# Designing a minibinder against ParE

How can one small protein satisfy an exposed strand edge, a cluster of acids and a patch of mixed nonpolar, polar and basic groups? That is the problem posed by this site on the plasmid stabilization system protein ParE, from Pseudomonadota. All structures and binding outcomes here are computed predictions, not measurements.

Target sequence: MRLRYTPEAADELERILDGVAEKSPYGARRVQARIQAAIGRLLEQPGSGPPTDLRPMRRTLASPYLIFYVATASEIVVVGIRHGARDPAPMPDAPRRPA

Starting binder, 84 residues: MRLRIRVRLRRYRREGRLTLVARFPLRDPNGMVVAPPPAAPNGVLIILIADLPADASEEEIERVADRLIEAGRRLMERYRRELQ

Predicted starting complex, target first:
Amino acid sequence: MRLRYTPEAADELERILDGVAEKSPYGARRVQARIQAAIGRLLEQPGSGPPTDLRPMRRTLASPYLIFYVATASEIVVVGIRHGARDPAPMPDAPRRPA
Amino acid sequence: MRLRIRVRLRRYRREGRLTLVARFPLRDPNGMVVAPPPAAPNGVLIILIADLPADASEEEIERVADRLIEAGRRLMERYRRELQ
């Protein structure tokens, strides 16, 4: 299974790493390692991230970053990386609240 | 599949130090960044870092930067061959 980043997601990652490196260049290396570890888990279980409202996009957490991706049978494509939104809306993979 | 190794070098100055950070994204013709498989752990972390004194001359900075770029290109060339 292959891993790719859209140009937009790669640019977002570069901006995140640049921002971290302003305070700690070695911290940027650690942040990249955390993001890569989270994505490595996705390559083993591509459907493990909950869906978003923009199907077929899913998300996963590399705290404090959210990683947005699409999985096919042959690859994972990272389409966005954001510094933590605390809570996406609690649906559809969130535990359902009693109505 | 024609993969191109790109180089991004940045300089950061803080607390009397100059730190060079080089990143080496591998891009396909559509501009997508292709990452090596996770089974090559340190290979996916293509950030090379070097520290210099804050008062290093421009010539010293360029020599260190050239060494970082060469090292990163060699590493990424191995991954590019494995992906093709």
């Amino acid at each position: 299974m292959r891993l790719r980043y859209t140009p937009e997601a790669a640019d977002e990652l570069e901006r995140i790493l640049d921002g971290v490196a302003e305070k700690s260049p070695y911290g940027a290396r650690r942040v990249q390692a955390r993001i890569q570890a989270a994505i490595g888990r996705l390559l083993e279980q591509p459907g493990s991230g909950p869906p978003t409202d923009l199907r077929p996009m899913r998300r996963t957490l590399a705290s404090p970053y959210l990683i947005f991706y699409v999985a096919t049978a042959s690859e994972i494509v990272v389409v966005g990386i954001r510094h933590g939104a605390r809570d996406p809306a609690p649906m559809p993979d969130a535990p359902r609240r009693p109505a | 599949m024609r993969l191109r190794i790109r180089v991004r070098l940045r300089r950061y100055r803080r607390e009397g130090r100059l730190t060079l950070v080089a990143r080496f994204p591998l891009r396909d013709p559509n501009g997508m960044v292709v990452a090596p498989p996770p089974a090559a752990p340190n290979g996916v972390l293509i950030i090379l870092i070097a520290d210099l004194p804050a008062d290093a001359s421009e010539e010293e900075i360029e020599r260190v930067a050239d060494r970082l770029i060469e090292a990163g290109r060699r590493l990424m060339e191995r991954y590019r061959r494995e992906l093709q």

Initially, binder R8, R10 and R23 pair with the target's acidic E14/D18 patch. Binder V33 and A35 make backbone hydrogen bonds to target Y5 and L3, while binder I47 and I49 rest against target R29. Each design alters the parent sequence, meaning the best so far.

## 1. R14V, R23K and G31I

Would you expect these swaps to destabilise the complex? Yes, it is likely to be greatly destabilised.

In the parent, binder R14 hydrogen-bonds to target K23's backbone, binder R23 pairs with target E14 and D18, and binder G31 grazes target P7. The variant cannot be placed reliably, so its contacts offer no explanation.

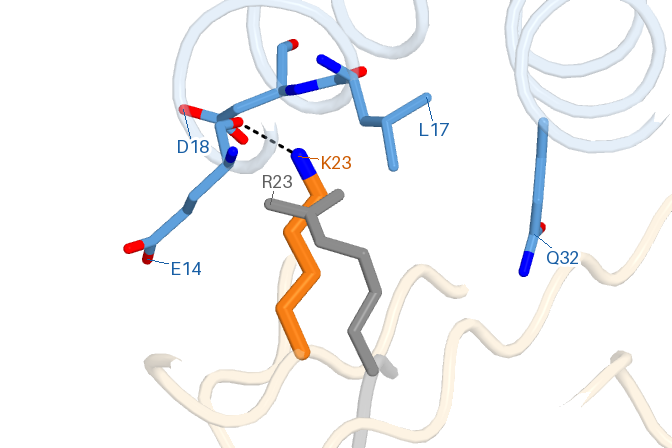
R23K near target E14, L17 and D18, with the old side chain gray, the new one orange and target residues blue. Each close-up shows one of several predicted models, with close polar atoms joined by dashes; the text counts only contacts that most of the models share.

## 2. R10K and I49R

What are these swaps likely to do to binding? Likely diminish it sharply.

Binder K10 preserves the salt bridge to target D18. On strand 4, however, binder R49 gives up packing on target Y26 and brings positive charge beside target R29. Repulsion plausibly outweighs its new hydrogen bond to target Q32.

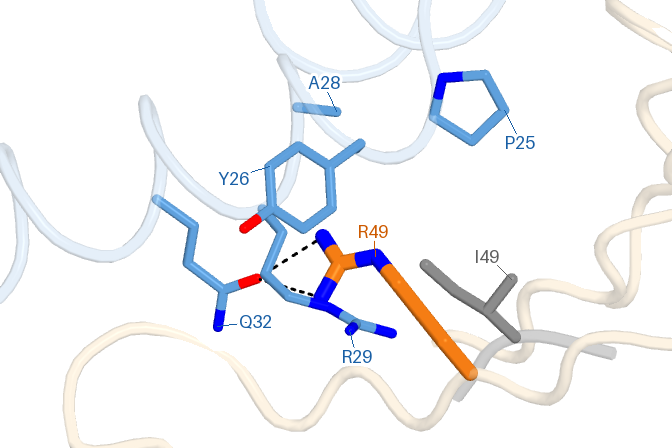
I49R beside target Y26, R29 and Q32.

## 3. P25Q and V33M

Does this pair weaken binding? No, it is predicted to strengthen it, and this design becomes the parent sequence.

On strand 2, binder Q25 hydrogen-bonds to target E14, which proline only brushed. On strand 3, binder M33 keeps valine's contacts with target Y5 and A10. Binder R6 also gains a salt bridge to target E14, and binder L45 meets target L17. Either swap could be responsible.

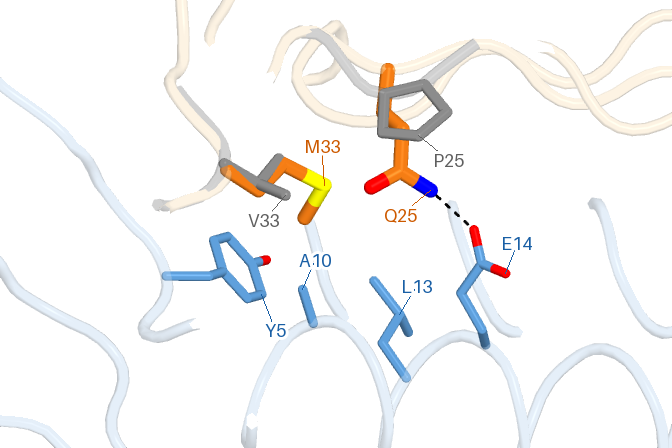
V33M and P25Q with target Y5, A10 and E14.

## 4. V34P and A35I

Would you expect these swaps to destabilise the complex? Yes, they likely do.

Binder I35 adds packing against target Y5 and I39, but binder P34 loses valine's hold on target R4. Proline restricts the backbone and may suit this paired strand poorly.

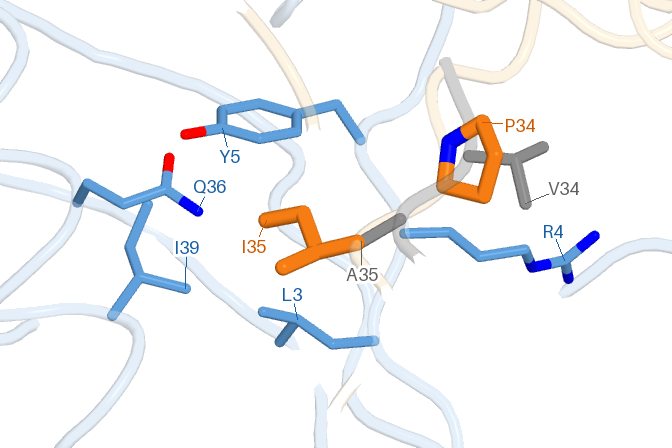
A35I and V34P near target L3, R4, Y5 and I39.

## 5. P41H and L45S

What are these loop swaps likely to do to binding? Likely very little.

Binder S45 trades leucine's packing on target L13 and L17 for a side-chain hydrogen bond to target Q32, perhaps an even exchange. Binder position 41 loses only a marginal contact with target Q36. The parent stays.

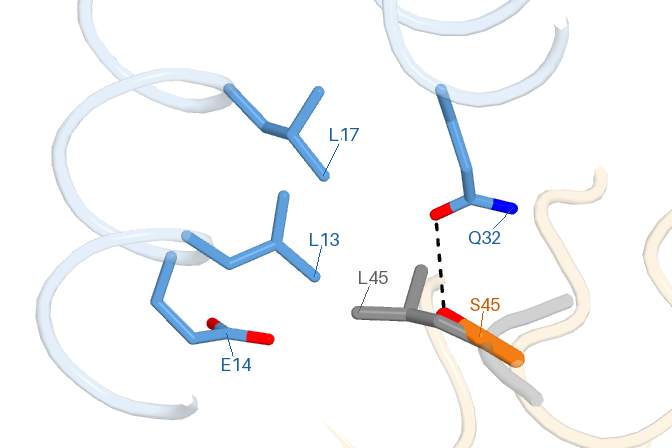
L45S among target L13, L17 and Q32.

## 6. R14Q, M32D and I47M

Do these swaps weaken binding? No, predicted binding looks about the same, and the parent stays.

Binder Q14 hydrogen-bonds to target K23's backbone, and binder M47 reaches target A28. Binder D32 pairs with target R4 but surrenders packing on target Y5 and T6. Gains and losses may cancel.

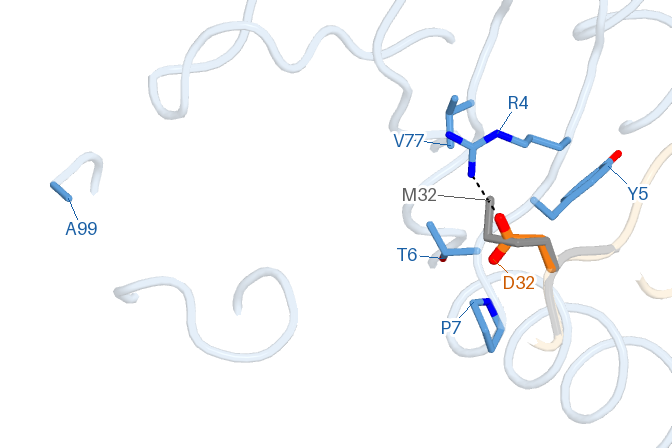
M32D near target R4, Y5 and T6.

## 7. V44N and I47Q

Would you expect these amides to destabilise the complex? No, stability likely stays about level, and neither is kept.

Binder N44 hydrogen-bonds to target Q32 and Q36. Binder Q47 leaves target R29 but bonds to target Q32 and the backbone of target A28. Polar groups seem tolerable here when they find partners.

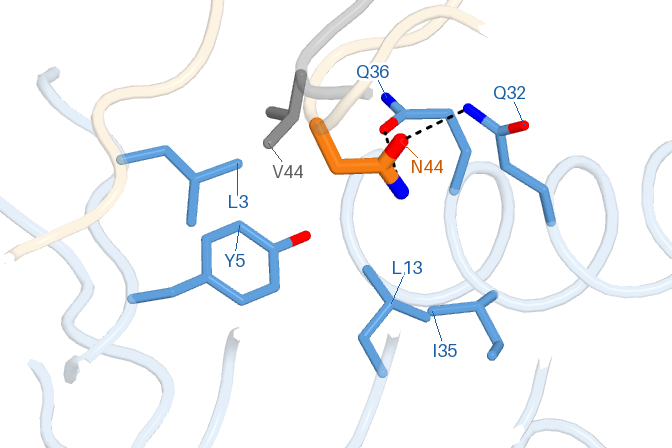
V44N among target Y5, L13, Q32 and Q36.

## 8. R6N and I49A

What is this pair likely to do to binding? Likely diminish it.

Binder N6 loses arginine's salt bridge to target E14. Binder A49 still meets target Y26 but falls short of target R29. Either shortened side chain could account for the decline.

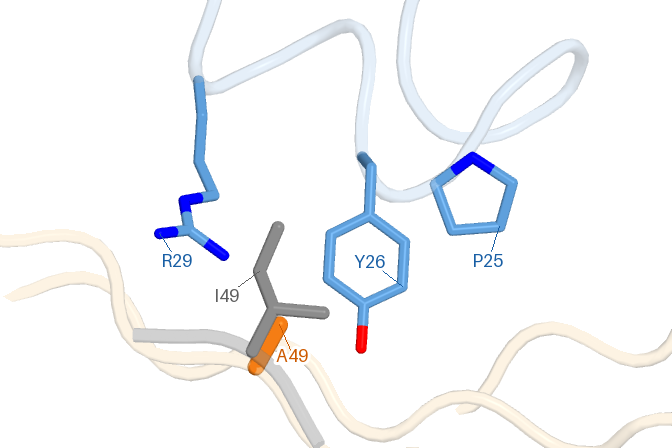
I49A beside target Y26 and R29.

## 9. M33V and A35E

Does this design weaken binding? Yes, it is predicted to.

Both positions retain their backbone bonds, and binder E35 adds a hydrogen bond to target Q36. The cost may come from placing charge against target L3 and Y5, shortening binder M33, or losing binder L45's packing elsewhere.

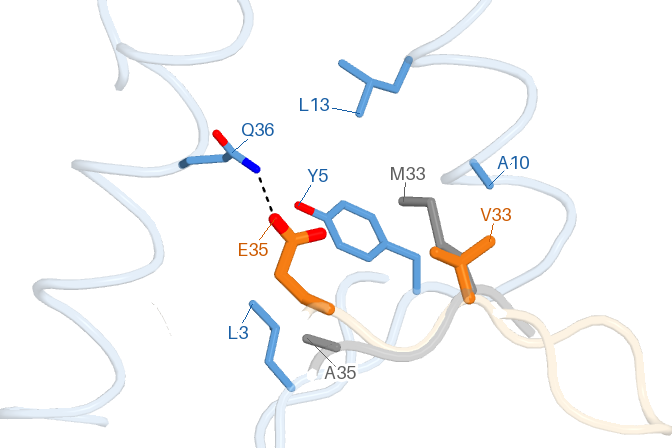
M33V and A35E with target L3, Y5, A10 and Q36.

## 10. R27E, P41A and I49L

Would you expect these swaps to destabilise the complex? No, stability is likely much the same, so the parent stays.

Binder L49 keeps isoleucine's packing and adds target P25, while binder A41 has no lasting contact. Binder E27 loses arginine's salt bridge to target D11, and binder R6 and Q25 release target E14. New contacts from binder A39 to target L3 and Q36 may compensate.

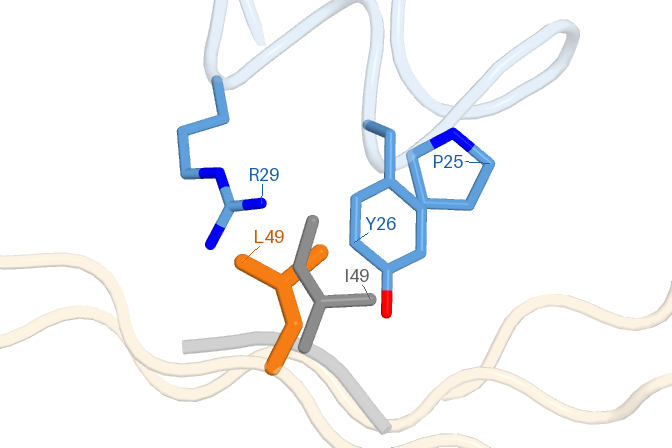
I49L against target P25, Y26 and R29.

## 11. R14D and G31L

What is this pair likely to do to binding? Likely diminish it greatly.

Binder D14 loses arginine's faint contact with target K23, while binder L31 settles against target P7. These small local changes hardly explain the drop. Salt bridges from binder R6 and R27 also vanish, suggesting a wider disturbance.

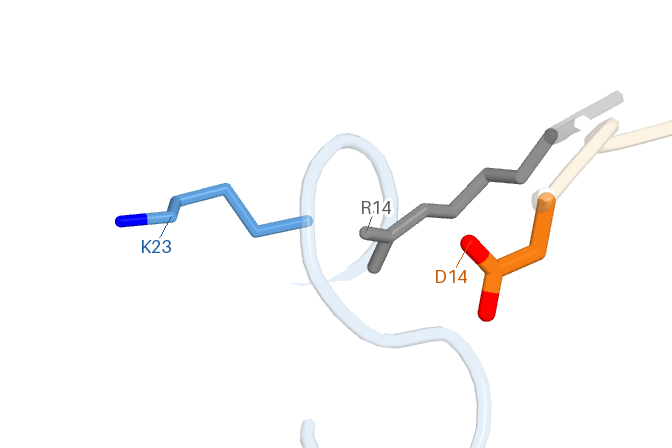
R14D near target K23.

## 12. M33G and N42L

Do these swaps weaken binding? Yes, modelled binding is weaker.

Binder G33 keeps the backbone bond to target Y5 but has no side chain to cover that ring or target A10. This loss, perhaps with added flexibility, may outweigh binder L42's new backbone bond to target Q36.

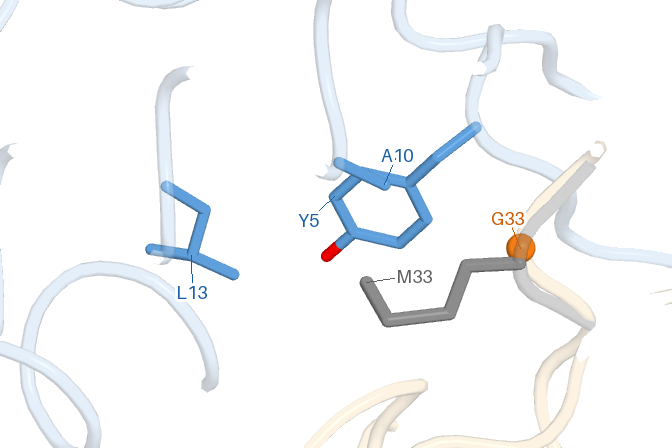
M33G beside target Y5, A10 and L13.

## 13. R6Q and G31F

Would you expect this pair to destabilise the complex? Yes, it likely does.

Binder Q6 loses the salt bridge to target E14, and binder F31 leans on target P7. Each bulky replacement of binder G31 accompanies a decline, so glycine's size or backbone freedom may matter, although no design isolates it.

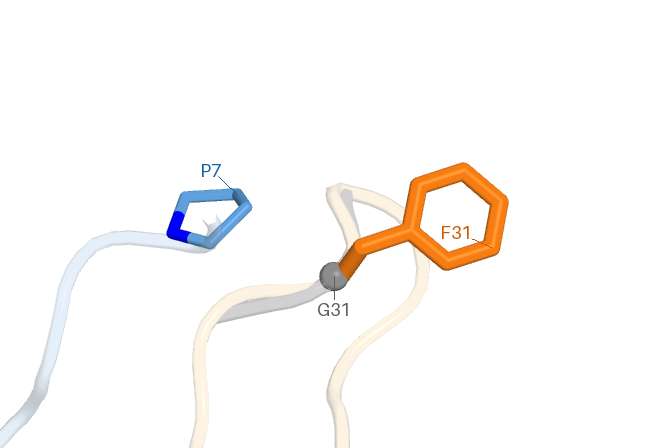
G31F beside target P7.

## 14. R23M and Q25F

What are these strand 2 swaps likely to do to binding? Likely diminish it.

Binder M23 exchanges a salt bridge to target D18 for packing on target L17. Binder F25 covers target E14 without glutamine's hydrogen bond. These acids probably prefer polar partners, which compensate for the water they displace.

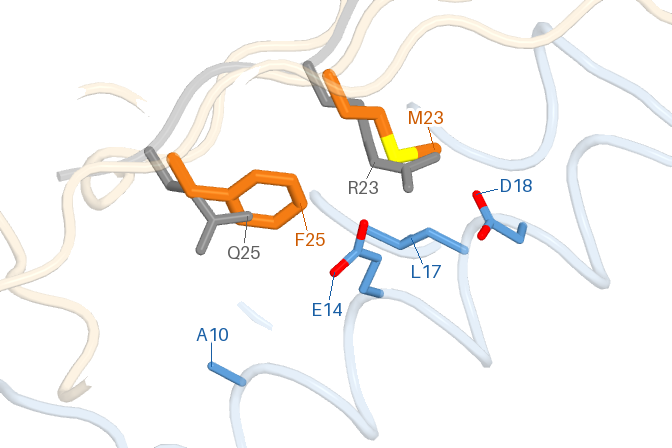
R23M and Q25F near target E14, L17 and D18.

## 15. R10Q, Y12D and N42I

Does this design weaken binding? Yes, that is the prediction.

Binder D12 loses tyrosine's packing across target A21, E22 and P25. Binder Q10 trades the salt bridge with target D18 for a bond to target A21's backbone, and binder I42 finds no stable partner. Making strand 1 more negative probably suits this acidic surface poorly.

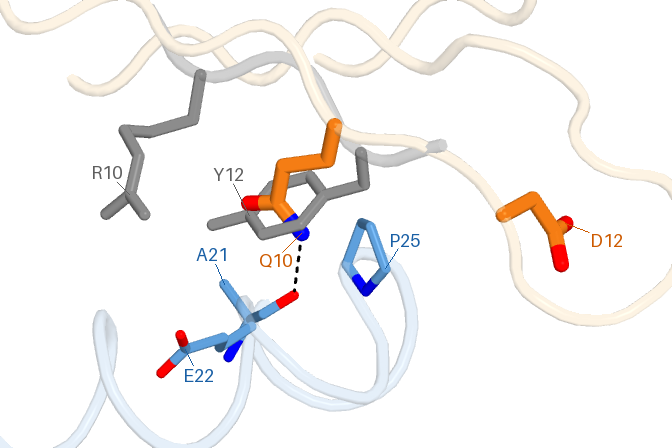
R10Q and Y12D near target A21, E22 and P25, with the old binder laid onto the new pose.

## 16. M32V and M33V

Would you expect these valines to destabilise the complex? Yes, it is likely destabilised.

Strand 3 slips by a residue. Binder V32 takes over from position 33 opposite target Y5, and binder V34 replaces A35 opposite target L3. The methionines may help set the original alignment.

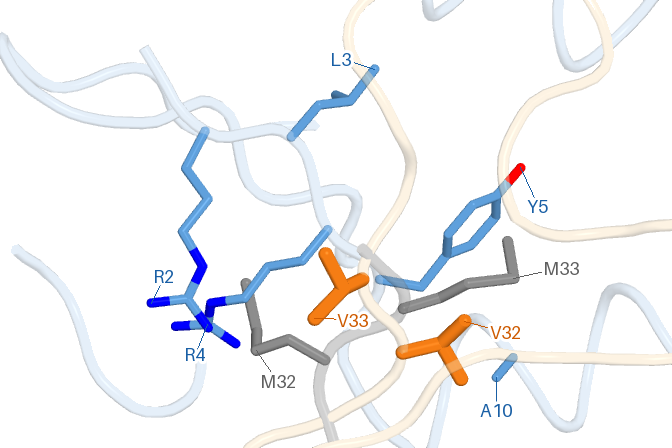
M32V and M33V along target L3, R4 and Y5, with the old binder laid onto the new pose.

## 17. R8Y and R14W

What are these aromatic swaps likely to do to binding? Likely diminish it.

Both arginines only skim the target in the parent. Binder Y8 now lies against target E14, and binder W14 against target S24, P25 and Y26. That packing may not repay the loss of positive charge and of binder R6's salt bridge.

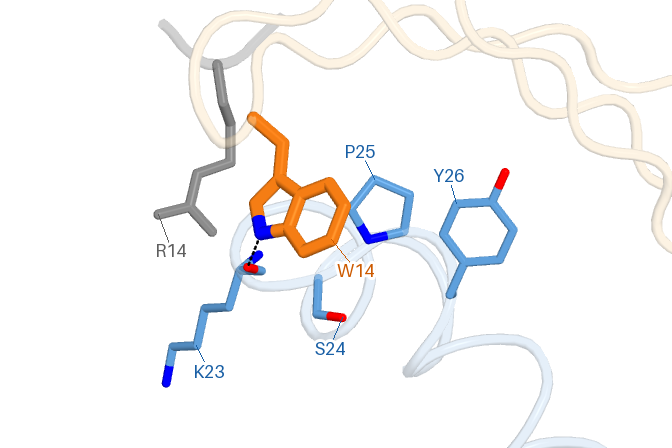
R14W beside target K23, S24, P25 and Y26.

## 18. R14A, Q25M and L45Q

Do these swaps weaken binding? Yes, they are expected to.

Binder A14 makes no lasting contact, and binder M25 cannot keep glutamine's hydrogen bond to target E14. Binder Q45 bonds to that acid instead, giving up packing on target L13 and L17. Binder R6's salt bridge also goes, so poorer pairing with the acid may contribute.

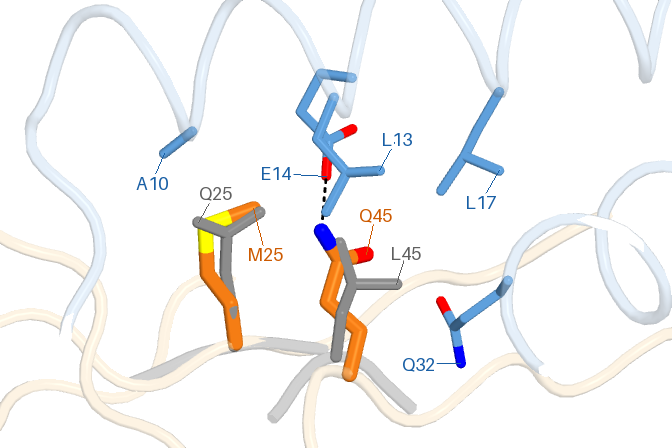
L45Q and Q25M near target L13, E14, L17 and Q32.

## 19. P41A, L45Q and I47M

Would you expect these swaps to destabilise the complex? No, it is likely stabilised, and all three are kept.

Binder Q45 trades leucine's packing for a side-chain hydrogen bond to target Q32. Binder M47 retains target R29 and Q32 and adds target A28. Binder A41 remains peripheral, but nearby A39 gains contacts with target L3 and Q36. Each swap appears earlier without a predicted gain, so the combination may matter.

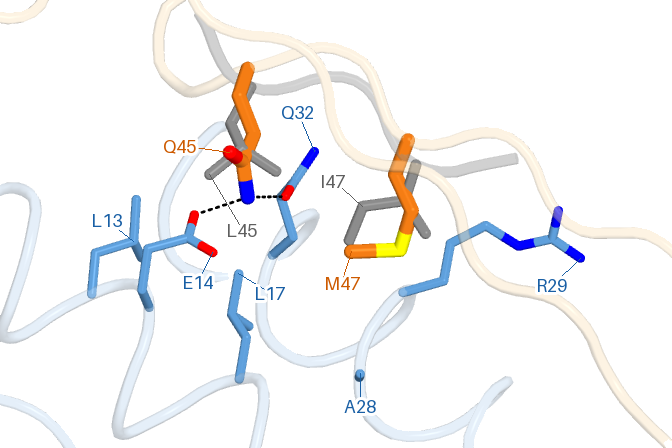
I47M and L45Q with target L17, A28, R29 and Q32.

## What ParE wants from a binder

Design 19 is the best overall. It carries P25Q, V33M, P41A, L45Q and I47M, has a confidently modelled interface, and is predicted to bind far better than the start.

Final sequence: MRLRIRVRLRRYRREGRLTLVARFQLRDPNGMMVAPPPAAANGVQIMLIADLPADASEEEIERVADRLIEAGRRLMERYRRELQ

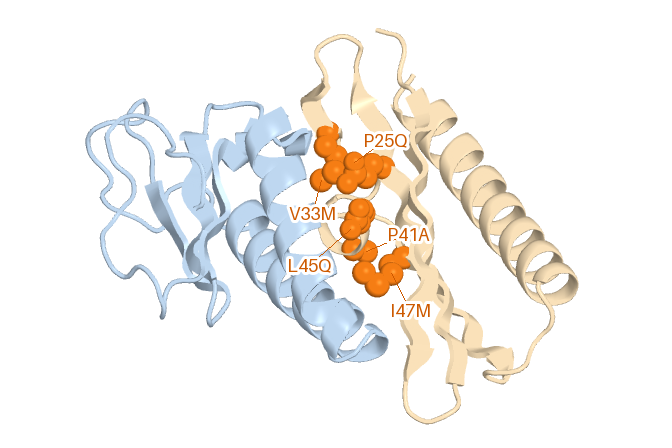
The final complex, with the target pale blue, the binder pale orange and side chains that differ from the start as orange spheres.

Because swaps always come in groups, preferences at single positions are inferences. Along the target's strand edge, the predictions favor backbone pairing from binder positions 33 and 35, with methionine at 33 covering target Y5 and A10 and a small alanine at 35. Opposite target E14 and D18, they favor binder arginines at 8, 10 and 23 and a hydrogen-bonding glutamine at 25. Binder Y12 supplies an aromatic surface for target A21, E22 and P25.

Around target Y26, R29 and Q32, the predictions favor a sizeable nonpolar side chain at binder position 49, with methionine at 47 and glutamine at 45 in combination. The preceding binder loop offers backbone hydrogen bonds to target Q36.

They disfavor positive charge beside target R29 and nonpolar replacements facing the target's acids. On binder strand 3, they point away from bulk at 31, shorter side chains at 33 and proline at 34, even when the design gains packing elsewhere.